# A helical minibinder against the RecG helicase

This site on the bacterial ATP-dependent DNA helicase RecG posed a mixed chemical problem. A loop rich in tyrosines and a patch of methionines and isoleucines offered surfaces for packing, but lysines and arginines lay among them. A binder had to cover the nonpolar surfaces without stranding those charges.

Target sequence: MDALTSLIGNQSLLKIFKTEQIIHDIVATIDNLPGPRAPMSVMPVEPARGKFIIEKTKGTIGIDQQNAIRYTPYVRLAESLDAKKLVELYVRLYPLFQQSYEELGYPGKYFNDRLMVAIDDLLAAPEFSKQIKLEQPKYYYQYADPDIESLSIGQRILVRIGIDNEMLIKNKIREIKQELIHHMHKIGTSDVR

Starting binder, 63 residues: MTLEEYFEDFALIIADHEDFFSDSDFEEIEKRLDEIHNADYKGEDDLEKSADEFYEFLKRLIQ

The predicted pose of the binder on its target:
């Protein structure tokens, strides 16, 4: 916890994190992000406050633009992170990440390879400037565009939080990727030579 | 709360977490919502009890 407080610089933002088994939860989350579905229980952070905000106008259903405000604490956290310090901490703790990954069911596989897959998948998320349309065929809402429904978990999250938030998060992810590449020789990976 | 009001509240909760529900989760969700939607209620307490059971089910899926 003290290392996280030093990295984040704001103890009230630490309340977003679920504090138990954080490395295991991060590893499980990273492993699930490029896939189609994952249980919520593995997420290392608490859900966004408030209720999902929709807009119904003349037979059209869409995500209300104010829904993006619910994600502000998470975006502020991401913006506050120093990518170099974050990656230096990750490298120092890497044996714990790797051990957790193997315990998850991947003996002999490198967690950092999976992390890079997840990063590239997030960066490939589409950026929609127009309102995201929904439909309600029976009881619950779903994305009207089947291409959005077919995205990975991580990509759907980035679309749902709004384009401004998505762009801010992607900028941070690019910074992290650059630092990871710089430190790659210190981490186990299948990319030798 | 009316049945319609409960169902809108259910829909908003489900929308917040839909990216984390499996296909089998959605099958169970729809089955339970069909049961609640089609039941004959003998009073407001009867509906509230059914809704509370569904809220508890959602909590288990989310947590």
């Amino acid at each position: 916890m003290d290392a996280l407080t030093s990295l984040i610089g704001n103890q009230s933002l630490l309340k977003i994190f679920k504090t138990e088994q954080i490395i295991h939860d991060i590893v499980a989350t990273i492993d699930n992000l490029p896939g189609p579905r994952a249980p919520m229980s593995v997420m290392p952070v608490e859900p966004a406050r408030g209720k999902f905000i929709i807009e119904k106008t003349k037979g059209t259903i869409g995500i209300d633009q104010q829904n993006a405000i619910r994600y502000t604490p998470y975006v502020r956290l991401a913006e506050s992170l120093d990518a170099k310090k974050l990656v230096e901490l990750y490298v120092r703790l890497y044996p714990l990440f790797q051990q957790s990954y193997e315990e998850l069911g991947y003996p002999g596989k490198y967690f950092n390879d999976r992390l890079m897959v997840a990063i590239d998948d997030l960066l490939a998320a589409p950026e929609f400037s127009k309102q995201i349309k929904l439909e309600q065929p029976k009881y619950y809402y779903q994305y009207a565009d089947p291409d959005i429904e077919s995205l990975s978990i991580g990509q759907r999250i980035l679309v749902r939080i709004g384009i401004d938030n998505e762009m801010l998060i992607k900028n941070k992810i690019r910074e992290i990727k650059q630092e990871l590449i710089h430190h790659m020789h210190k981490i186990g990976t299948s990319d030798v030579r | 709360m009316t049945l319609e009001e409960y169902f809108e509240d259910f829909a908003l909760i489900i929308a917040d977490h839909e990216d984390f529900f499996s296909d089998s989760d959605f099958e169970e969700i729809e089955k339970r919502l069909d049961e609640i939607h089609n039941a004959d209620y003998k009073g407001e307490d009867d509906l509230e009890k059914s809704a509370d059971e569904f809220y508890e089910f959602l909590k288990r899926l989310i947590q």

All structures and effects on binding described here were computed, and none was tested by experiment. Each mutant was compared with the template, the best design up to that point, and every swap was made in the binder.

## The third helix and the tyrosine loop

With D to N at position 52, the binder was predicted to hold the target about as tightly as before. Neither side chain made a steady target contact from this spot in the third helix, so removing the charge probably mattered little. The starting design remained the template.

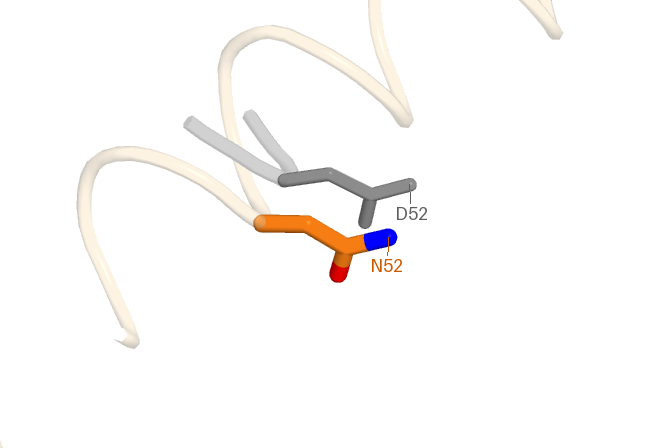
D to N at position 52, with the old side chain gray, the new one orange and no target residue near enough to appear in blue. Dashes in these pictures mark polar contacts in a single prediction; the discussion ignores those that don't recur across predictions.

For F to L at position 26, the modelled effect on binding was neutral, and the swap was not kept. The phenylalanine, in the second helix, had rested against target Y140, which the smaller leucine only grazed. That aromatic contact seemed dispensable.

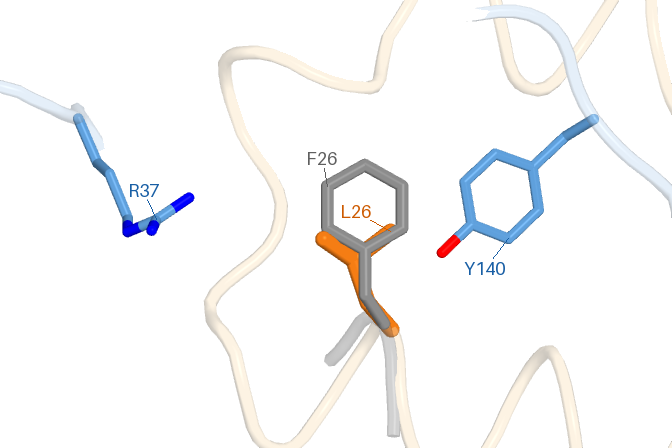
F to L at position 26, shown with target R37 and Y140.

Introducing I to Y at position 14 gave looser predicted binding, and the template stood. Both residues packed against target Y140 from the first helix. Nearby contacts shifted, with binder A15 losing target Y141, but that also happened in the previous, neutral mutant. The larger ring may have fitted less well, though the contacts did not establish a cause.

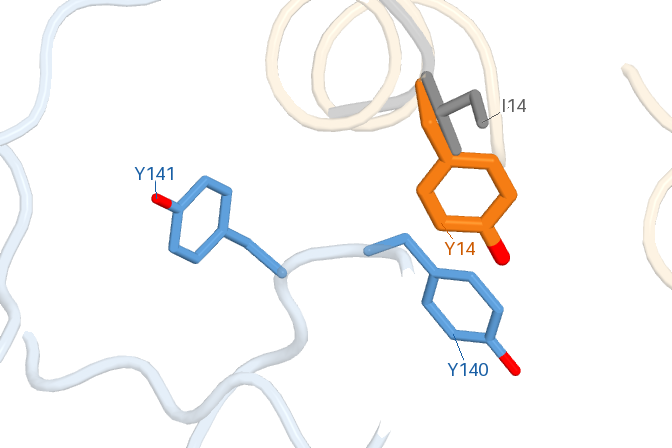
I to Y at position 14, shown with target Y140 and Y141.

As for L to Q at position 33, computed binding was essentially unaffected, so leucine stayed. Glutamine lay against target Y139 as leucine had, suggesting that this second-helix position could accept a polar tip on a side chain of similar reach.

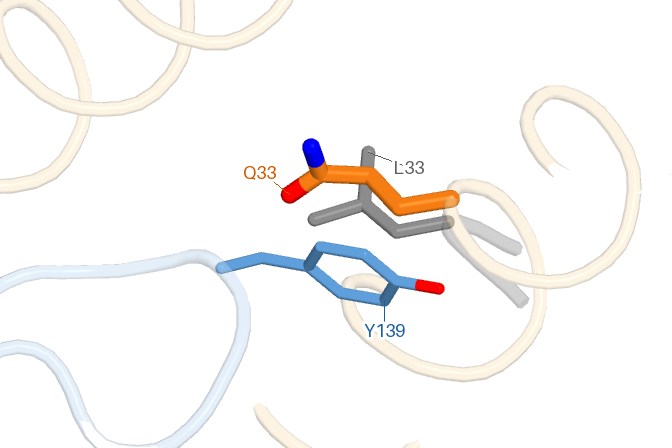
L to Q at position 33, shown with target Y139.

## The central contacts and their flanks

Against the template, A to R at position 15 together with F to M at position 20 likely lost on binding, and both were set aside. The arginine retained the alanine's packing on target F52 and Y141, reached Q142 and Y143, and formed a salt bridge with E149, but the backbone hydrogen bond to target R160 disappeared. The methionine touched only target M43, where phenylalanine had also covered M40 and I157. Either crowding at 15 or thinner nonpolar packing at 20 could have been responsible.

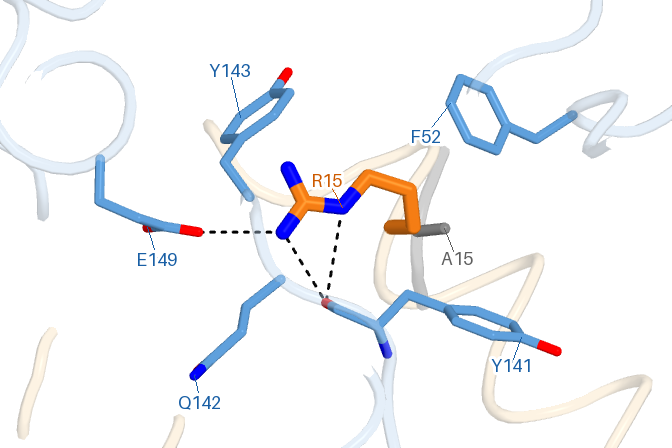
A to R at position 15, shown with target F52, Y141, Q142, Y143 and E149.

The modelled grip of the mutant with E to D at position 30 neither tightened nor loosened, leaving the template unchanged. The shorter acid gave up a salt bridge with target K138 and packing on Y139, and instead leaned on and hydrogen-bonded to Y140. Either the exchange was even or these contacts contributed little.

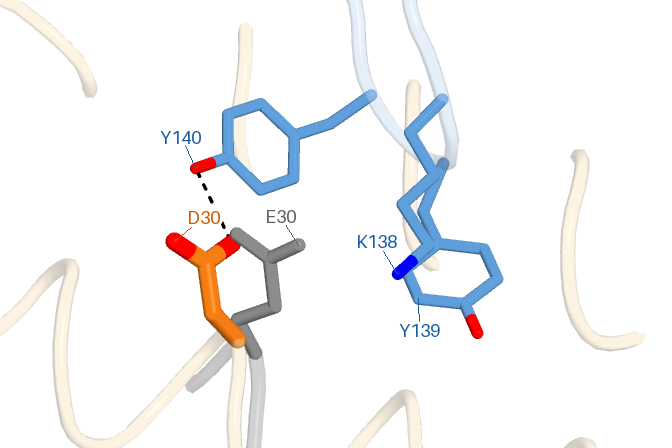
E to D at position 30, shown with target K138, Y139 and Y140.

With I to L at position 62, the binder was predicted to bind more tightly, and this mutant became the template. Near the end of the third helix, isoleucine had only brushed target M40 and S41, whereas leucine settled against M40. Leucine branches farther from the backbone and generally suits a helix better, so both reach and helix stability may have helped. Binder D19 also shifted, losing its salt bridge to target R160 while gaining packing on I153 and a backbone hydrogen bond with A38.

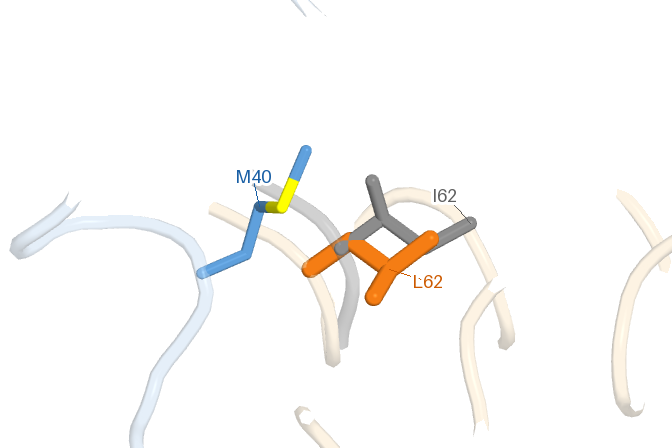
I to L at position 62, shown with target M40.

For A to P at position 15, the computed effect was unfavorable, and alanine was retained. Proline preserved the contacts with target F52, Y141 and R160, but binder E8 lost its salt bridge to target K56 and its hold on Y141. Proline lacks the amide hydrogen that a helix needs, and it plausibly disturbed the preceding turns.

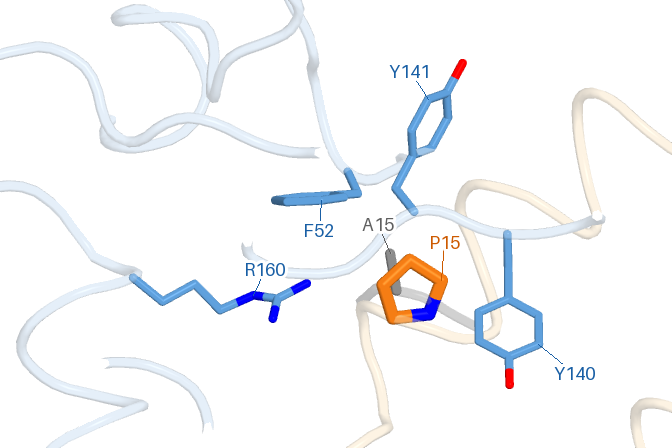
A to P at position 15, shown with target F52, Y140, Y141 and R160.

Introducing D to L at position 16 along with Q to H at position 63 gave far looser predicted binding, and the pair was dropped. The aspartate had packed on target F52 and formed salt bridges with R70 and R160, while leucine held only a backbone hydrogen bond to R160. At the binder's C terminus, both glutamine and histidine merely skimmed target S41, although neighboring binder L62 lost target M40. Removing an acid from beside the arginines seemed the likelier cause, but neither swap was tried alone.

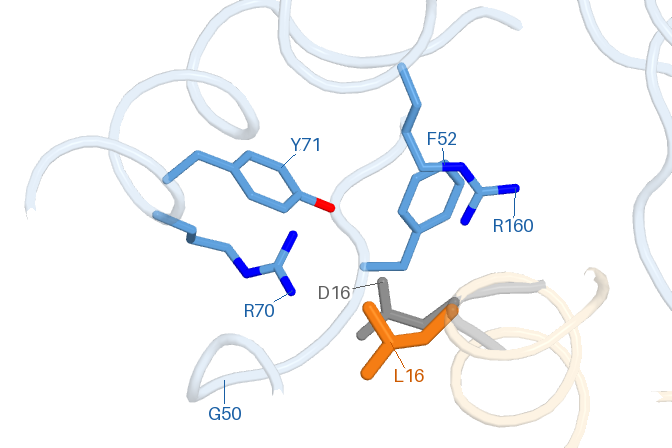
D to L at position 16, shown with target F52, R70, Y71 and R160.

## The arginine patch and the tyrosine loop

As for D to E at position 19, predicted binding held steady, and the template did not change. Aspartate had paired with target R156, whereas the longer glutamate paired with R160, kept the packing on I153 and added I157. Binder E18 picked up salt bridges to both arginines as binder D16 released R160. The acids appeared able to trade partners at little cost.

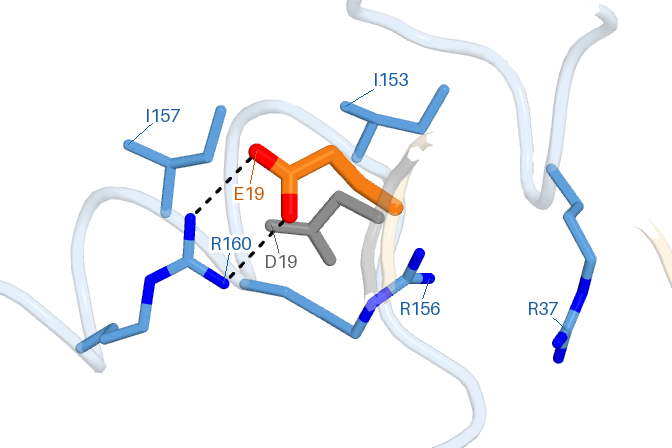
D to E at position 19, shown with target I153, R156, I157 and R160.

Against the template, A to S at position 11 with L to V at position 33 likely lost by a wide margin, and neither was kept. Serine still packed on target Y141 and added hydrogen bonds to Q136 and the backbone of Y139. Valine still touched target Y139, though binder E30 no longer did. The contacts alone did not explain so large a drop. Burying a hydroxyl can be costly, and both new residues favor helices less than those they replaced, but the two effects could not be separated.

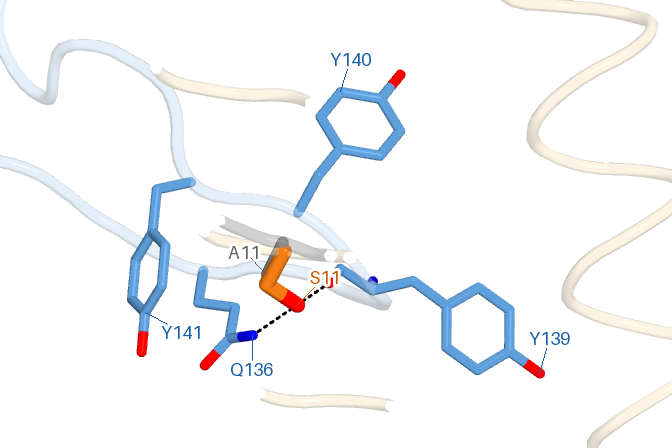
A to S at position 11, shown with target Q136, Y139, Y140 and Y141.

The predicted grip of the mutant with F to M at position 7 and E to Y at position 18 tightened, making it the new template. Methionine packed on target Y139 as phenylalanine had. The glutamate at 18 had formed a salt bridge with target R37 but sat close to the like charge of E149. Tyrosine gave up that bridge, kept the backbone hydrogen bond to R37, packed against Q142, Y143 and E149, and hydrogen-bonded to E149. Binder D19 also gained a hydrogen bond to target Y143 and took over R160 from binder D16. Replacing repulsion with packing and a hydrogen bond was a plausible explanation, although the methionine's share remained unknown.

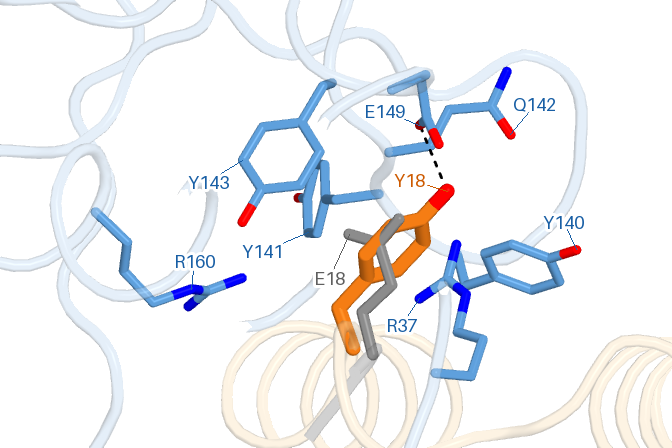
E to Y at position 18, shown with target R37, Q142, Y143 and E149.

## The lysines and the aromatic surface between them

With D to E at position 9, the binder was expected to bind about as tightly, so aspartate stayed. Both acids formed a salt bridge with target K51, whose flexible side chain could presumably accommodate either length.

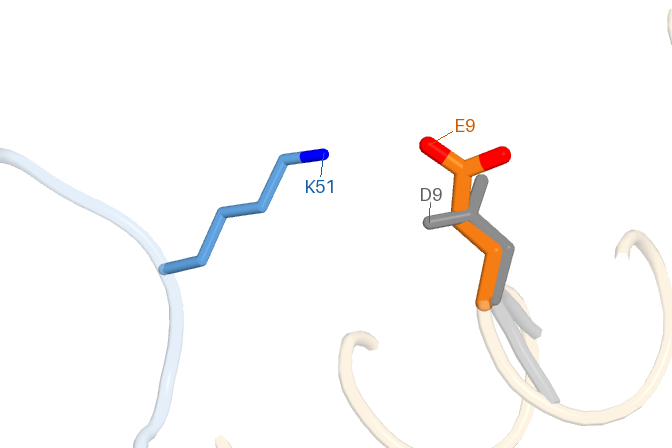
D to E at position 9, shown with target K51.

For E to Q at position 30, the modelled effect was neutral, and the swap was not adopted. Glutamine lost the salt bridge to target K138 and lay against Y139 instead. Binder D34 also paired with that lysine, which may have made the charge at 30 redundant.

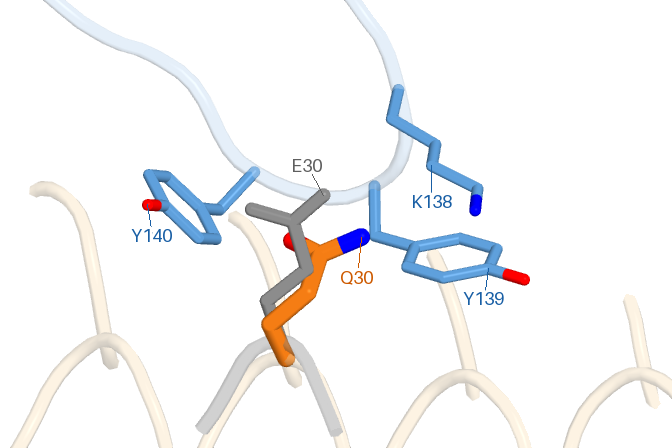
E to Q at position 30, shown with target K138, Y139 and Y140.

Introducing L to I at position 12 together with E to Q at position 30 left predicted binding steady and the template in place. Isoleucine kept the leucine's contact with target I54 and exchanged Y141 for F52, while glutamine again traded K138 for Y139. Since the glutamine had been neutral alone, position 12 appeared to accept either aliphatic shape.

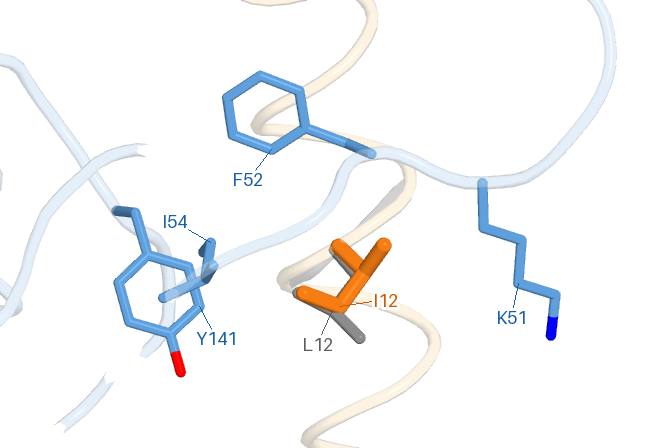
L to I at position 12, shown with target F52, I54 and Y141.

As for A to W at position 15, computed binding suffered, and the swap was discarded. Tryptophan kept the alanine's contacts and spread onto target L134, Q142, Y143 and R160, yet binder D19 lost its hydrogen bond to target Y143. Touching more of the target did not mean a better fit. Read alongside the proline and arginine mutants, this suggested a position suited to a small, helix-friendly residue.

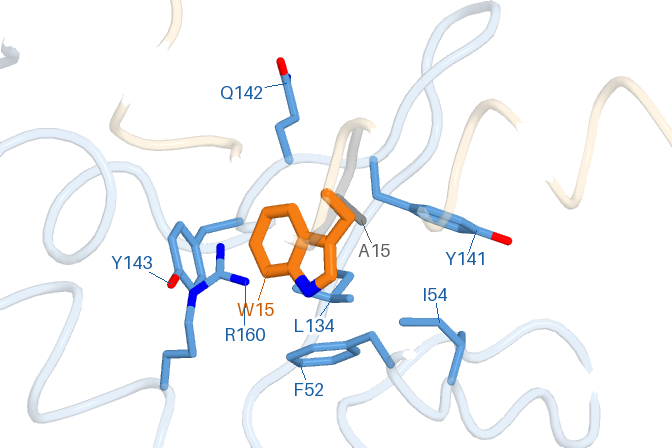
A to W at position 15, shown with target F52, L134, Y141, Q142, Y143 and R160.

Against the current template, E to D at position 30 likely tied on binding, as it had earlier, and glutamate remained. This time aspartate lost the bridge to target K138 and only grazed Y139 and Y140. With nothing replacing the lost contact, the tie suggested that this position contributed little.

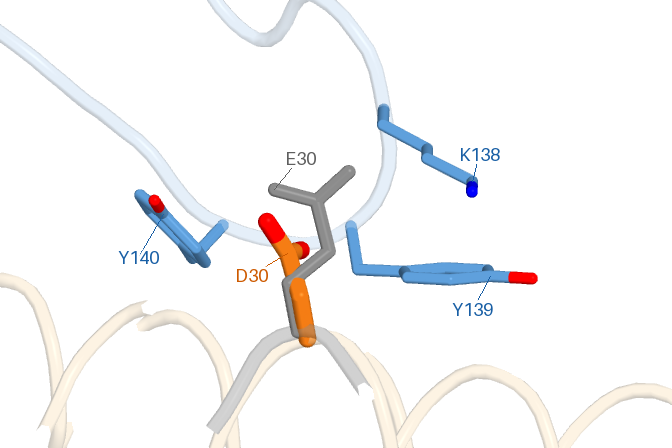
E to D at position 30, shown with target K138, Y139 and Y140.

## The whole interface

The best design overall carried I to L at position 62, F to M at position 7 and E to Y at position 18. It was predicted to bind far better than the starting design, with a confidently modelled interface. Binder L62 no longer made a steady target contact in the final model, so its benefit may not have come from packing alone.

Final binder: MTLEEYMEDFALIIADHYDFFSDSDFEEIEKRLDEIHNADYKGEDDLEKSADEFYEFLKRLLQ

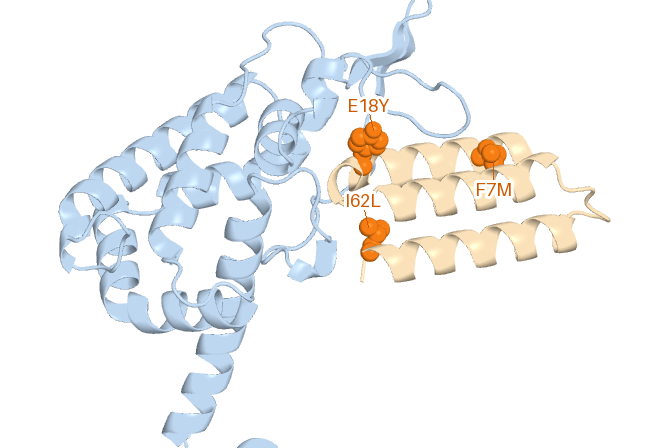
The final complex, with the target pale blue, the binder pale orange and the side chains that differ from the start as orange spheres.

The predictions favored a binder whose first helix carried most of the interface. Alanine at 15 suited target F52 and Y141, isoleucine was preferred to tyrosine at 14 against Y140, and either leucine or isoleucine at 12 covered I54. Evidence from paired swaps also favored alanine at 11, phenylalanine at 20 over the target's methionines, and tyrosine at 18 beside target Y143 and E149, accompanied by methionine at 7. Leucine was preferred at 62.

Acids at binder positions 8, 9, 16 and 19 met the target's lysines and arginines. Either length served at 9 and 19, while aspartate at 16 looked worth preserving. Positions 26, 30 and 52 tolerated the swaps tried, and 33 accepted glutamine. The models argued against proline or bulk at 15 and tyrosine at 14 and, less directly, against a nonpolar residue at 16, an acid at 18, and serine at 11 combined with valine at 33.